Editing a minibinder against Carpasinavirus thioredoxin

The target is thioredoxin from Carpasinavirus: MNTINILDASDFKTEIQTKRVLVDFYKDNCAGCTMQAKALGVVEETLKDIDITILKVKMEDVGEDFFISLGLRQMPTIALFLHGEEVIRVSGYHSPIAISRLIDAHLISITL

The starting design is a 77-residue minibinder: DPERNAVLMFLDFLRELLENDRGQLRQMVYTFVKHFGEADFGEEYRRAARELKRAADRDDYGRIRRLLDLLERIVRQ

The two are predicted to dock like this:
Amino acid sequence: MNTINILDASDFKTEIQTKRVLVDFYKDNCAGCTMQAKALGVVEETLKDIDITILKVKMEDVGEDFFISLGLRQMPTIALFLHGEEVIRVSGYHSPIAISRLIDAHLISITL
Amino acid sequence: DPERNAVLMFLDFLRELLENDRGQLRQMVYTFVKHFGEADFGEEYRRAARELKRAADRDDYGRIRRLLDLLERIVRQ
């Protein structure tokens, strides 16, 4: 896995075009976001050999208007992209096991 | 054990909130109980998790602290 901190909307649009992407949308003053980042850290270690790009996208860096344009209403939100297309979006905290299952179901087990 | 580790990590975070930033503690206790309240660590664990939610309902920080300690001990045994 390779983790990238996205600093603006242009970089986001470029990076989601890669093969397999997990996006962590988060913001400041969000305890759920902090716990989600810890859970994601466990997944990164457990699945370190899997070719997935993780994008860390902070509302304060890319702009609230951009989050609104994506329909983001609750943080944290995890979204999975396959070849530039969003395949699933889940809101709120998800455990390391739950995240790993989403990755397996939507990014790994799909025959392309 | 991935579930044991996830529970311990979340309990550590709840303790940090209790000590340093109580404004979001209740919400995060509810999130913990939602995801781990029925984890397979025995009836004493499940009972303590239910008590933790009740303590959070009342903002009983002393009882929350004692229940976090109890939960950690059960999970580590």
């Amino acid at each position: 896995m390779n983790t990238i901190n996205i600093l603006d909307a242009s970089d986001f649009k470029t990076e989601i075009q890669t093969k397999r992407v997990l996006v962590d949308f988060y913001k400041d003053n969000c305890a759920g976001c902090t716990m989600q980042a810890k859970a994601l850290g466990v997944v990164e270690e457990t699945l370190k050999d899997i070719d997935i790009t993780i994008l860390k996208v902070k509302m304060e860096d890319v702009g609230e208007d951009f989050f609104i344009s994506l329909g983001l209403r609750q943080m944290p939100t995890i979204a999975l992209f396959l070849h530039g297309e969003e395949v699933i979006r889940v809101s709120g905290y998800h455990s390391p096991i739950a995240i790993s299952r989403l990755i397996d179901a939507h990014l790994i087990s799909i025959t392309l | 054990d991935p579930e044991r580790n996830a529970v311990l990590m979340f309990l550590d975070f709840l303790r940090e909130l209790l000590e340093n930033d109580r404004g979001q503690l209740r919400q995060m206790v509810y999130t913990f109980v939602k995801h781990f309240g029925e984890a397979d660590f025995g009836e004493e664990y499940r009972r303590a998790a239910r008590e933790l939610k009740r303590a959070a309902d009342r903002d009983d920080y002393g009882r929350i602290r004692r229940l976090l300690d109890l939960l950690e001990r059960i999970v580590r045994q």

Every structure here is predicted, and every effect comes from comparing those predictions rather than from measurement.

Round 1 makes the edit F13M, and predicted affinity falls sharply. F13, on the binder's first helix, rests against target residues A31, T34, M35 and K38. With methionine there, the binder has no reliable placement. A flexible chain is probably a poor substitute for the broad, rigid ring, so the starting design remains the current lead.

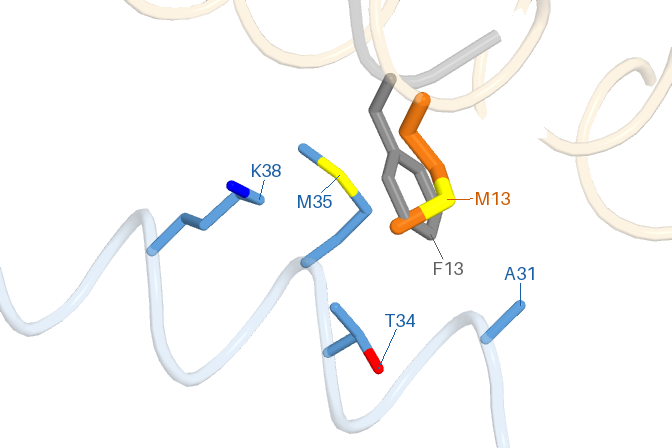
The F13M edit, with the old side chain in gray, the new one in orange, and target residues A31, T34, M35 and K38 in blue. The close-ups each come from a single predicted structure, whose polar contacts are dashed; the discussion ignores those that don't recur across predictions.

Round 2 tries M9I, and computed binding is about the same. On the first helix, M9 reaches the target's M35, K38 and V42. The shorter, branched isoleucine keeps only K38, and the binder's P2 also loses touch with target I97. The edit is not kept.

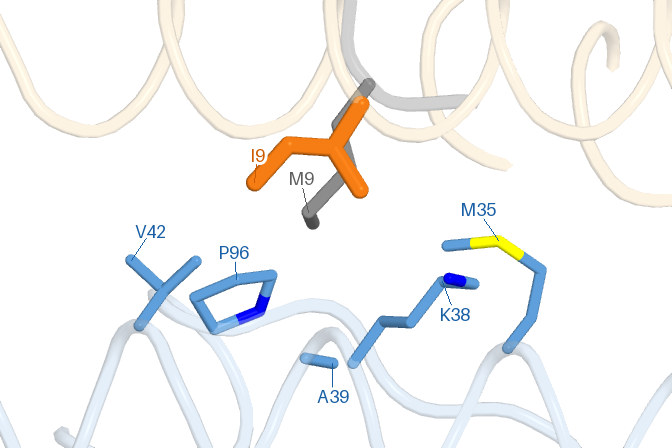
M9I beside target residues M35, K38, A39, V42 and P96.

Round 3 pairs A6S with Q24H, and predicted affinity is far lower. A6 sits against the target's P96, which serine only grazes. On the second helix, Q24 hydrogen-bonds to target N29 and the backbone of A31, while histidine touches A31 but makes neither bond. Either loss could explain the drop.

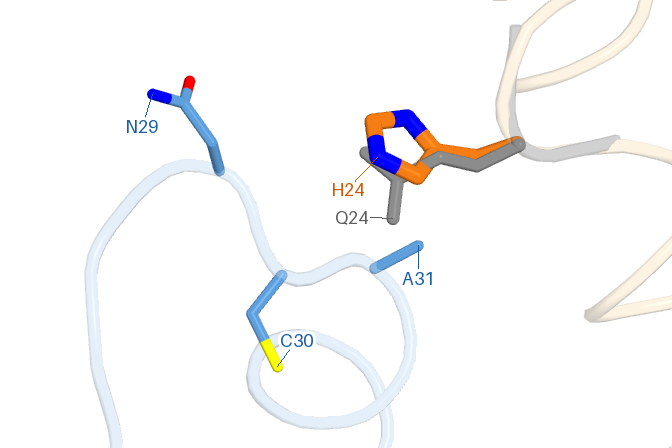
Q24H with target residues N29, C30 and A31.

In round 4, A6H and Q24R together are predicted to destabilize the complex severely. No trustworthy bound arrangement emerges. Histidine may crowd the target's P96, and arginine may be too long to reproduce glutamine's hydrogen bonds, but their effects cannot be separated.

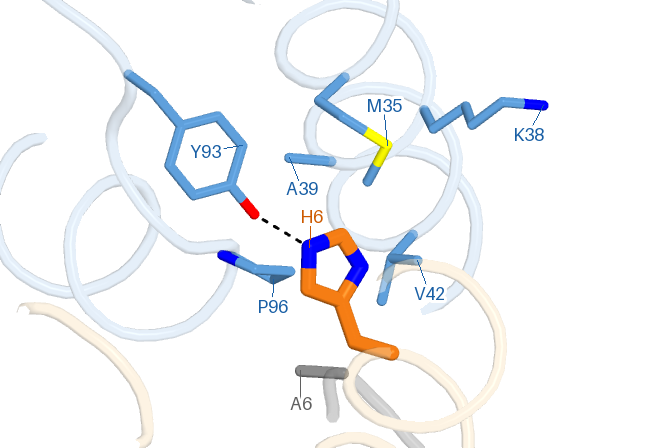
A6H among target residues including M35, V42, Y93 and P96.

With M28T in round 5, computed binding goes down steeply. M28 extends from the second helix across the target's A31, G32 and M35, and the variant cannot be placed with confidence. Glycine has no side chain, so covering G32 plausibly takes a reach that short, polar threonine lacks.

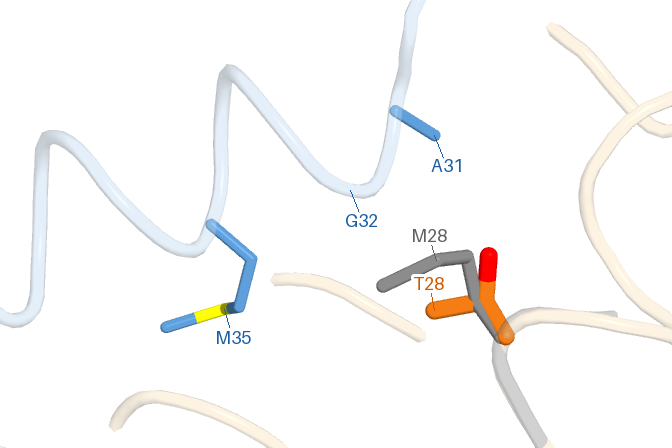
M28T laid onto the earlier design's pose, near target residues A31, G32 and M35.

Round 6 combines P2L and R15K, and predicted affinity rises. At the start of the first helix, proline touches the target's I97, whereas leucine covers both P96 and I97. The binder's L17 also gains contact with target A31. Position 15 has no lasting contact as either arginine or lysine, so added hydrophobic packing is the likelier cause, though neither edit is tested alone. Both enter the current lead.

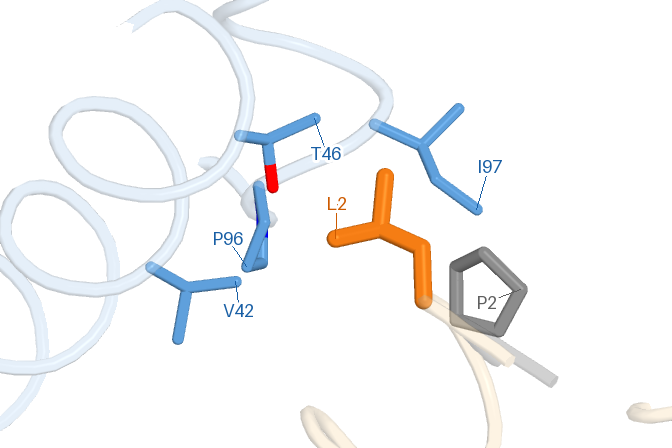
P2L with target residues V42, T46, P96 and I97.

Round 7 tests F13I, and predicted affinity is much lower. Without the ring against the target's A31, T34, M35 and K38, the binder's position again becomes uncertain. Isoleucine and methionine are both hydrophobic, which suggests that this spot also depends on phenylalanine's size and flat shape.

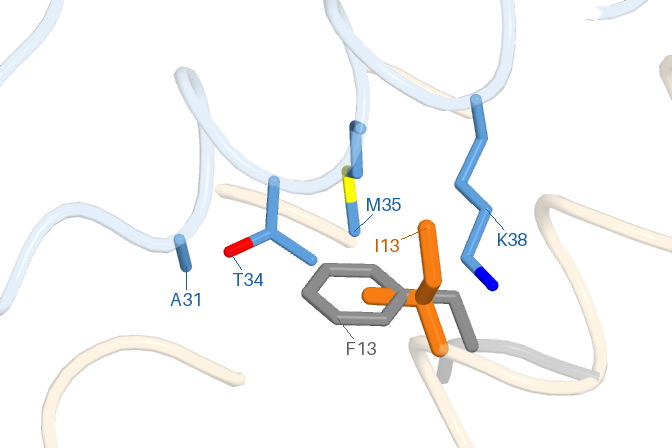
F13I facing target residues A31, T34, M35 and K38.

Round 8 brings M28F and H35W, and computed binding goes far down. In the current lead, M28 covers the patch around target G32, while H35, further along the second helix, lies against target Y93 and hydrogen-bonds to its backbone. The variant has no dependable bound structure. Either larger side chain might fit badly, and tryptophan might forfeit the hydrogen bond.

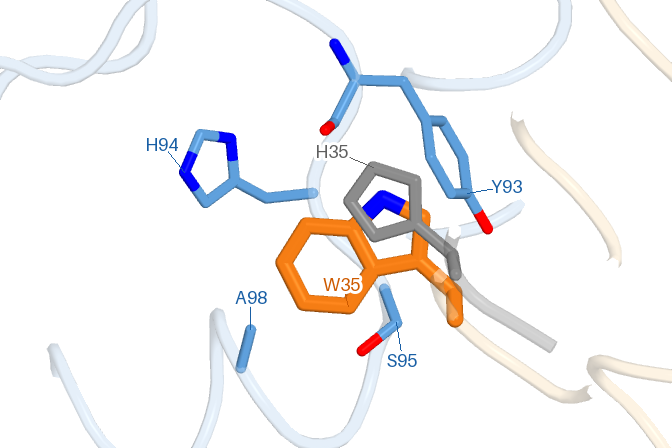
H35W near target residues Y93, H94, S95 and A98.

In round 9, M28H is predicted to destabilize the complex greatly. Methionine's fit over the target's A31, G32 and M35 gives way to an unresolved interface. Taken with the threonine result, this suggests that the patch prefers a flexible, nonpolar chain.

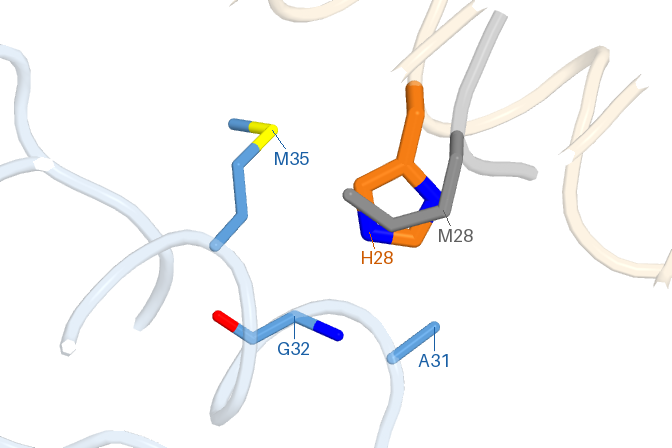
M28H beside target residues A31, G32 and M35.

Round 10 repeats M9I, and this time predicted affinity is higher. As before, methionine touches the target's M35, K38 and V42 and isoleucine only K38, so the contacts do not explain the gain. The binder now carries L2 and K15, however, and does not lose its contact with target I97 as it did in round 2. An edit's value can evidently depend on the rest of the sequence. I9 joins the current lead.

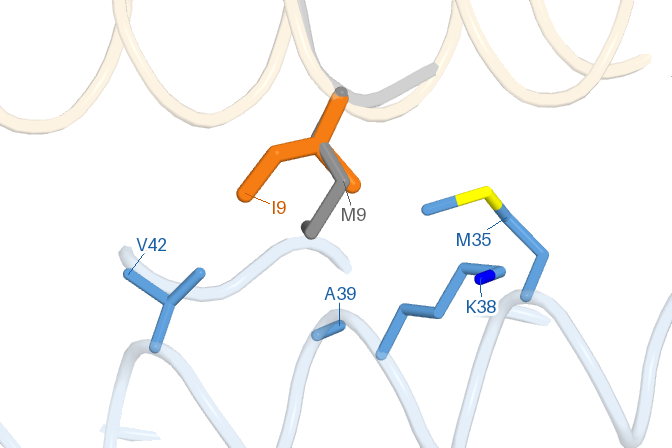
M9I with target residues M35, K38, A39 and V42.

Round 11 introduces T31M, and predicted affinity falls. Both side chains meet the target's Y93 from the second helix, but contacts shift elsewhere. The binder's E3 gains target I97, while its L17 loses target A31 and its F36 loses Y93. The longer methionine may nudge the binder out of its earlier seating.

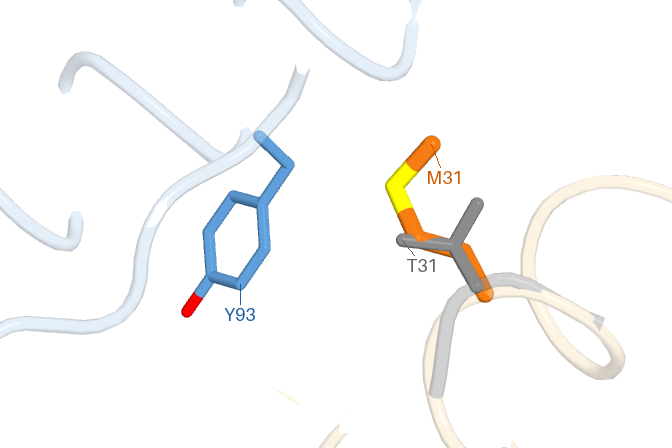
T31M next to target residue Y93.

E3D and Q24R arrive together in round 12, and computed binding goes down sharply. In the current lead, E3 only brushes the target's I97, whereas Q24 touches target A31 and hydrogen-bonds to its backbone. The variant finds no convincing placement. Q24R is the stronger suspect because it replaces a better-connected residue, but it is never tested alone.

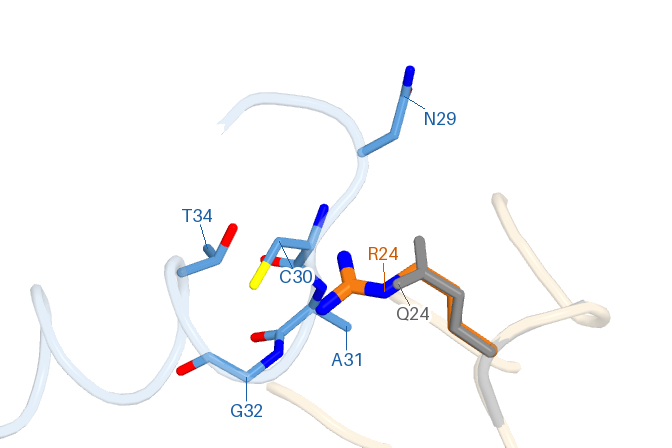
Q24R laid onto the earlier design's pose, with target residues N29, C30, A31, G32 and T34.

Round 13 makes N5R, which is predicted to stabilize the complex. Asparagine at this first-helix position has no consistent contact with the target. Arginine is longer and positively charged, and it forms a salt bridge with the target's E45. That new pairing likely accounts for the gain, and R5 becomes part of the current lead.

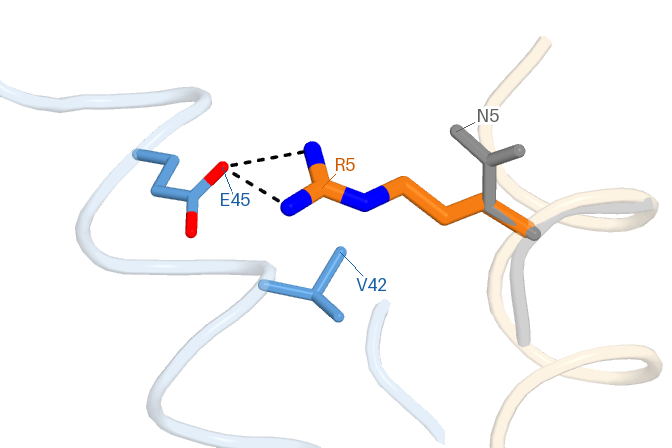
N5R with target residues V42 and E45.

In round 14, E3A leaves predicted affinity essentially unchanged. E3, near the start of the first helix, now rests on the target's I97, which alanine hardly reaches. That contact seems to contribute little, and the current lead keeps E3.

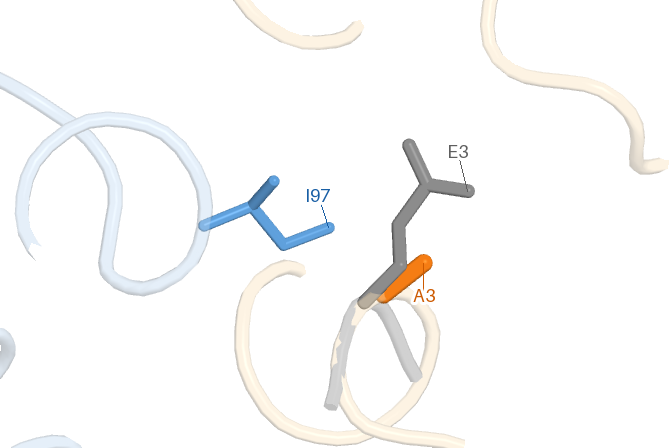
E3A beside target residue I97.

Round 15 tries F10V, and predicted affinity falls a long way. From the first helix, F10 spans the target's M35 and Y93. Valine retains M35 but loses Y93, so the larger aromatic side chain probably matters because it bridges these parts of the surface.

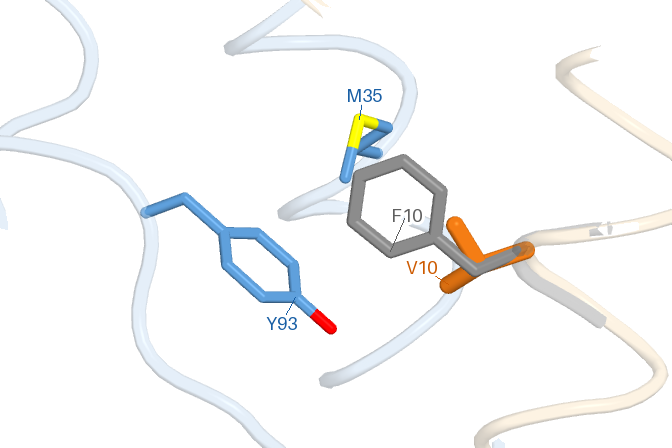
F10V with target residues M35 and Y93.

Computed binding holds about level with E3Q in round 16. Glutamine leans on the target's I97 as glutamate does, with a similar shape but no charge. Together with the alanine result, this implies that neither charge nor length matters much here. The edit is not carried forward.

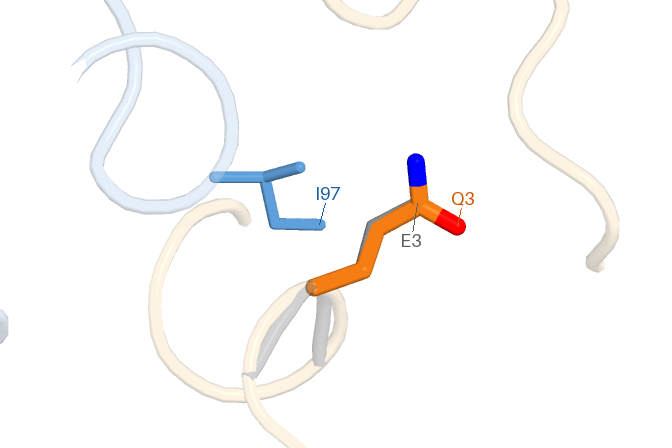
E3Q next to target residue I97.

Round 17 makes A6R, and predicted affinity is far lower. Alanine's methyl group tucks against the target's P96, while the arginine variant has no well-defined position on the target. There is probably too little room for a long, charged side chain.

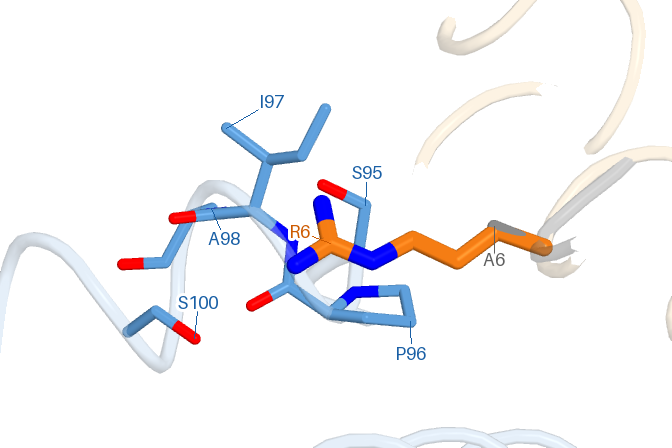
A6R laid onto the earlier design's pose, near target residues S95, P96, I97, A98 and S100.

Round 18 couples L2E with F10L, and computed binding goes down heavily. L2 covers the target's P96 and I97, and F10 links its M35 and Y93, but the variant yields no credible interface. Glutamate puts a charge on a nonpolar patch, and leucine removes an aromatic ring. Either or both could be responsible, and the current lead stands.

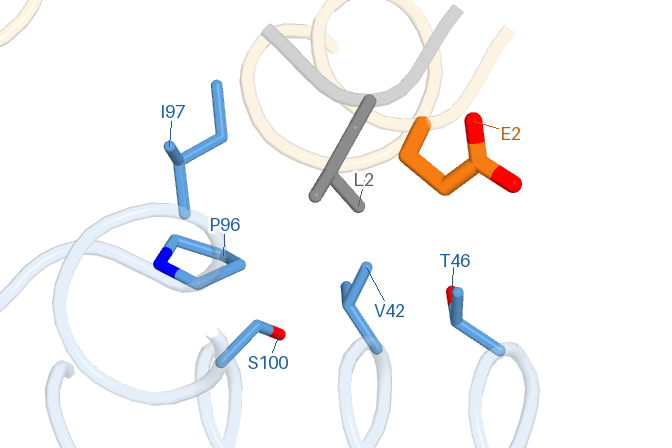
L2E among target residues V42, T46, P96, I97 and S100.

The best design overall carries P2L, N5R, M9I and R15K. Its interface is confidently modelled, and its predicted affinity is far higher than that of the starting design.

Its sequence is: DLERRAVLIFLDFLKELLENDRGQLRQMVYTFVKHFGEADFGEEYRRAARELKRAADRDDYGRIRRLLDLLERIVRQ

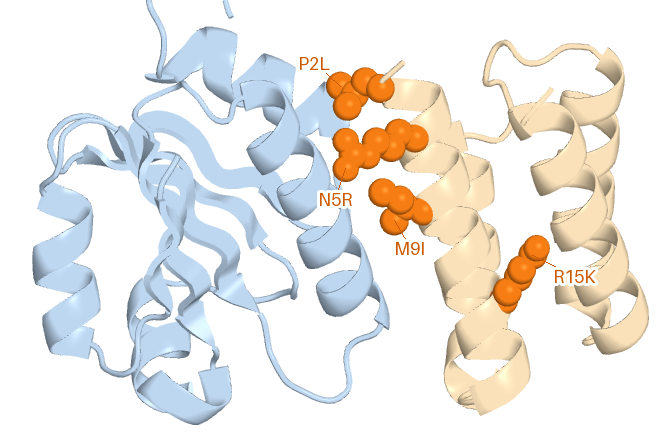
The whole final complex, with the target in pale blue, the binder in pale orange, and side chains that differ from the start as orange spheres.

For this target, the predictions favor a hydrophobic center built around its M35. The binder supplies an aromatic F13 against the stretch from A31 to K38, an aromatic F10 reaching across to Y93, and a flexible, nonpolar M28 over G32. Position 6 appears to suit a small alanine against target P96. Around that center, the binder's Q24 and H35 hydrogen-bond to the target backbone at A31 and Y93, though the evidence for keeping them comes only from paired edits. The binder's T31 and F36 complete the packing around Y93.

The predicted gains come from the edges of this center. They favor arginine at binder position 5 to pair with target E45, and leucine at position 2, introduced alongside K15, to cover target P96 and I97. Once L2 and K15 are present, they also favor isoleucine at position 9, which touches target M35 and K38 in the final complex. Binder position 3 tolerates alanine or glutamine. The changes to avoid, going by these predictions, are removing the ring at position 10 or 13, putting a polar residue at 28, placing a bulky charged one at 6, and lengthening 31 to methionine.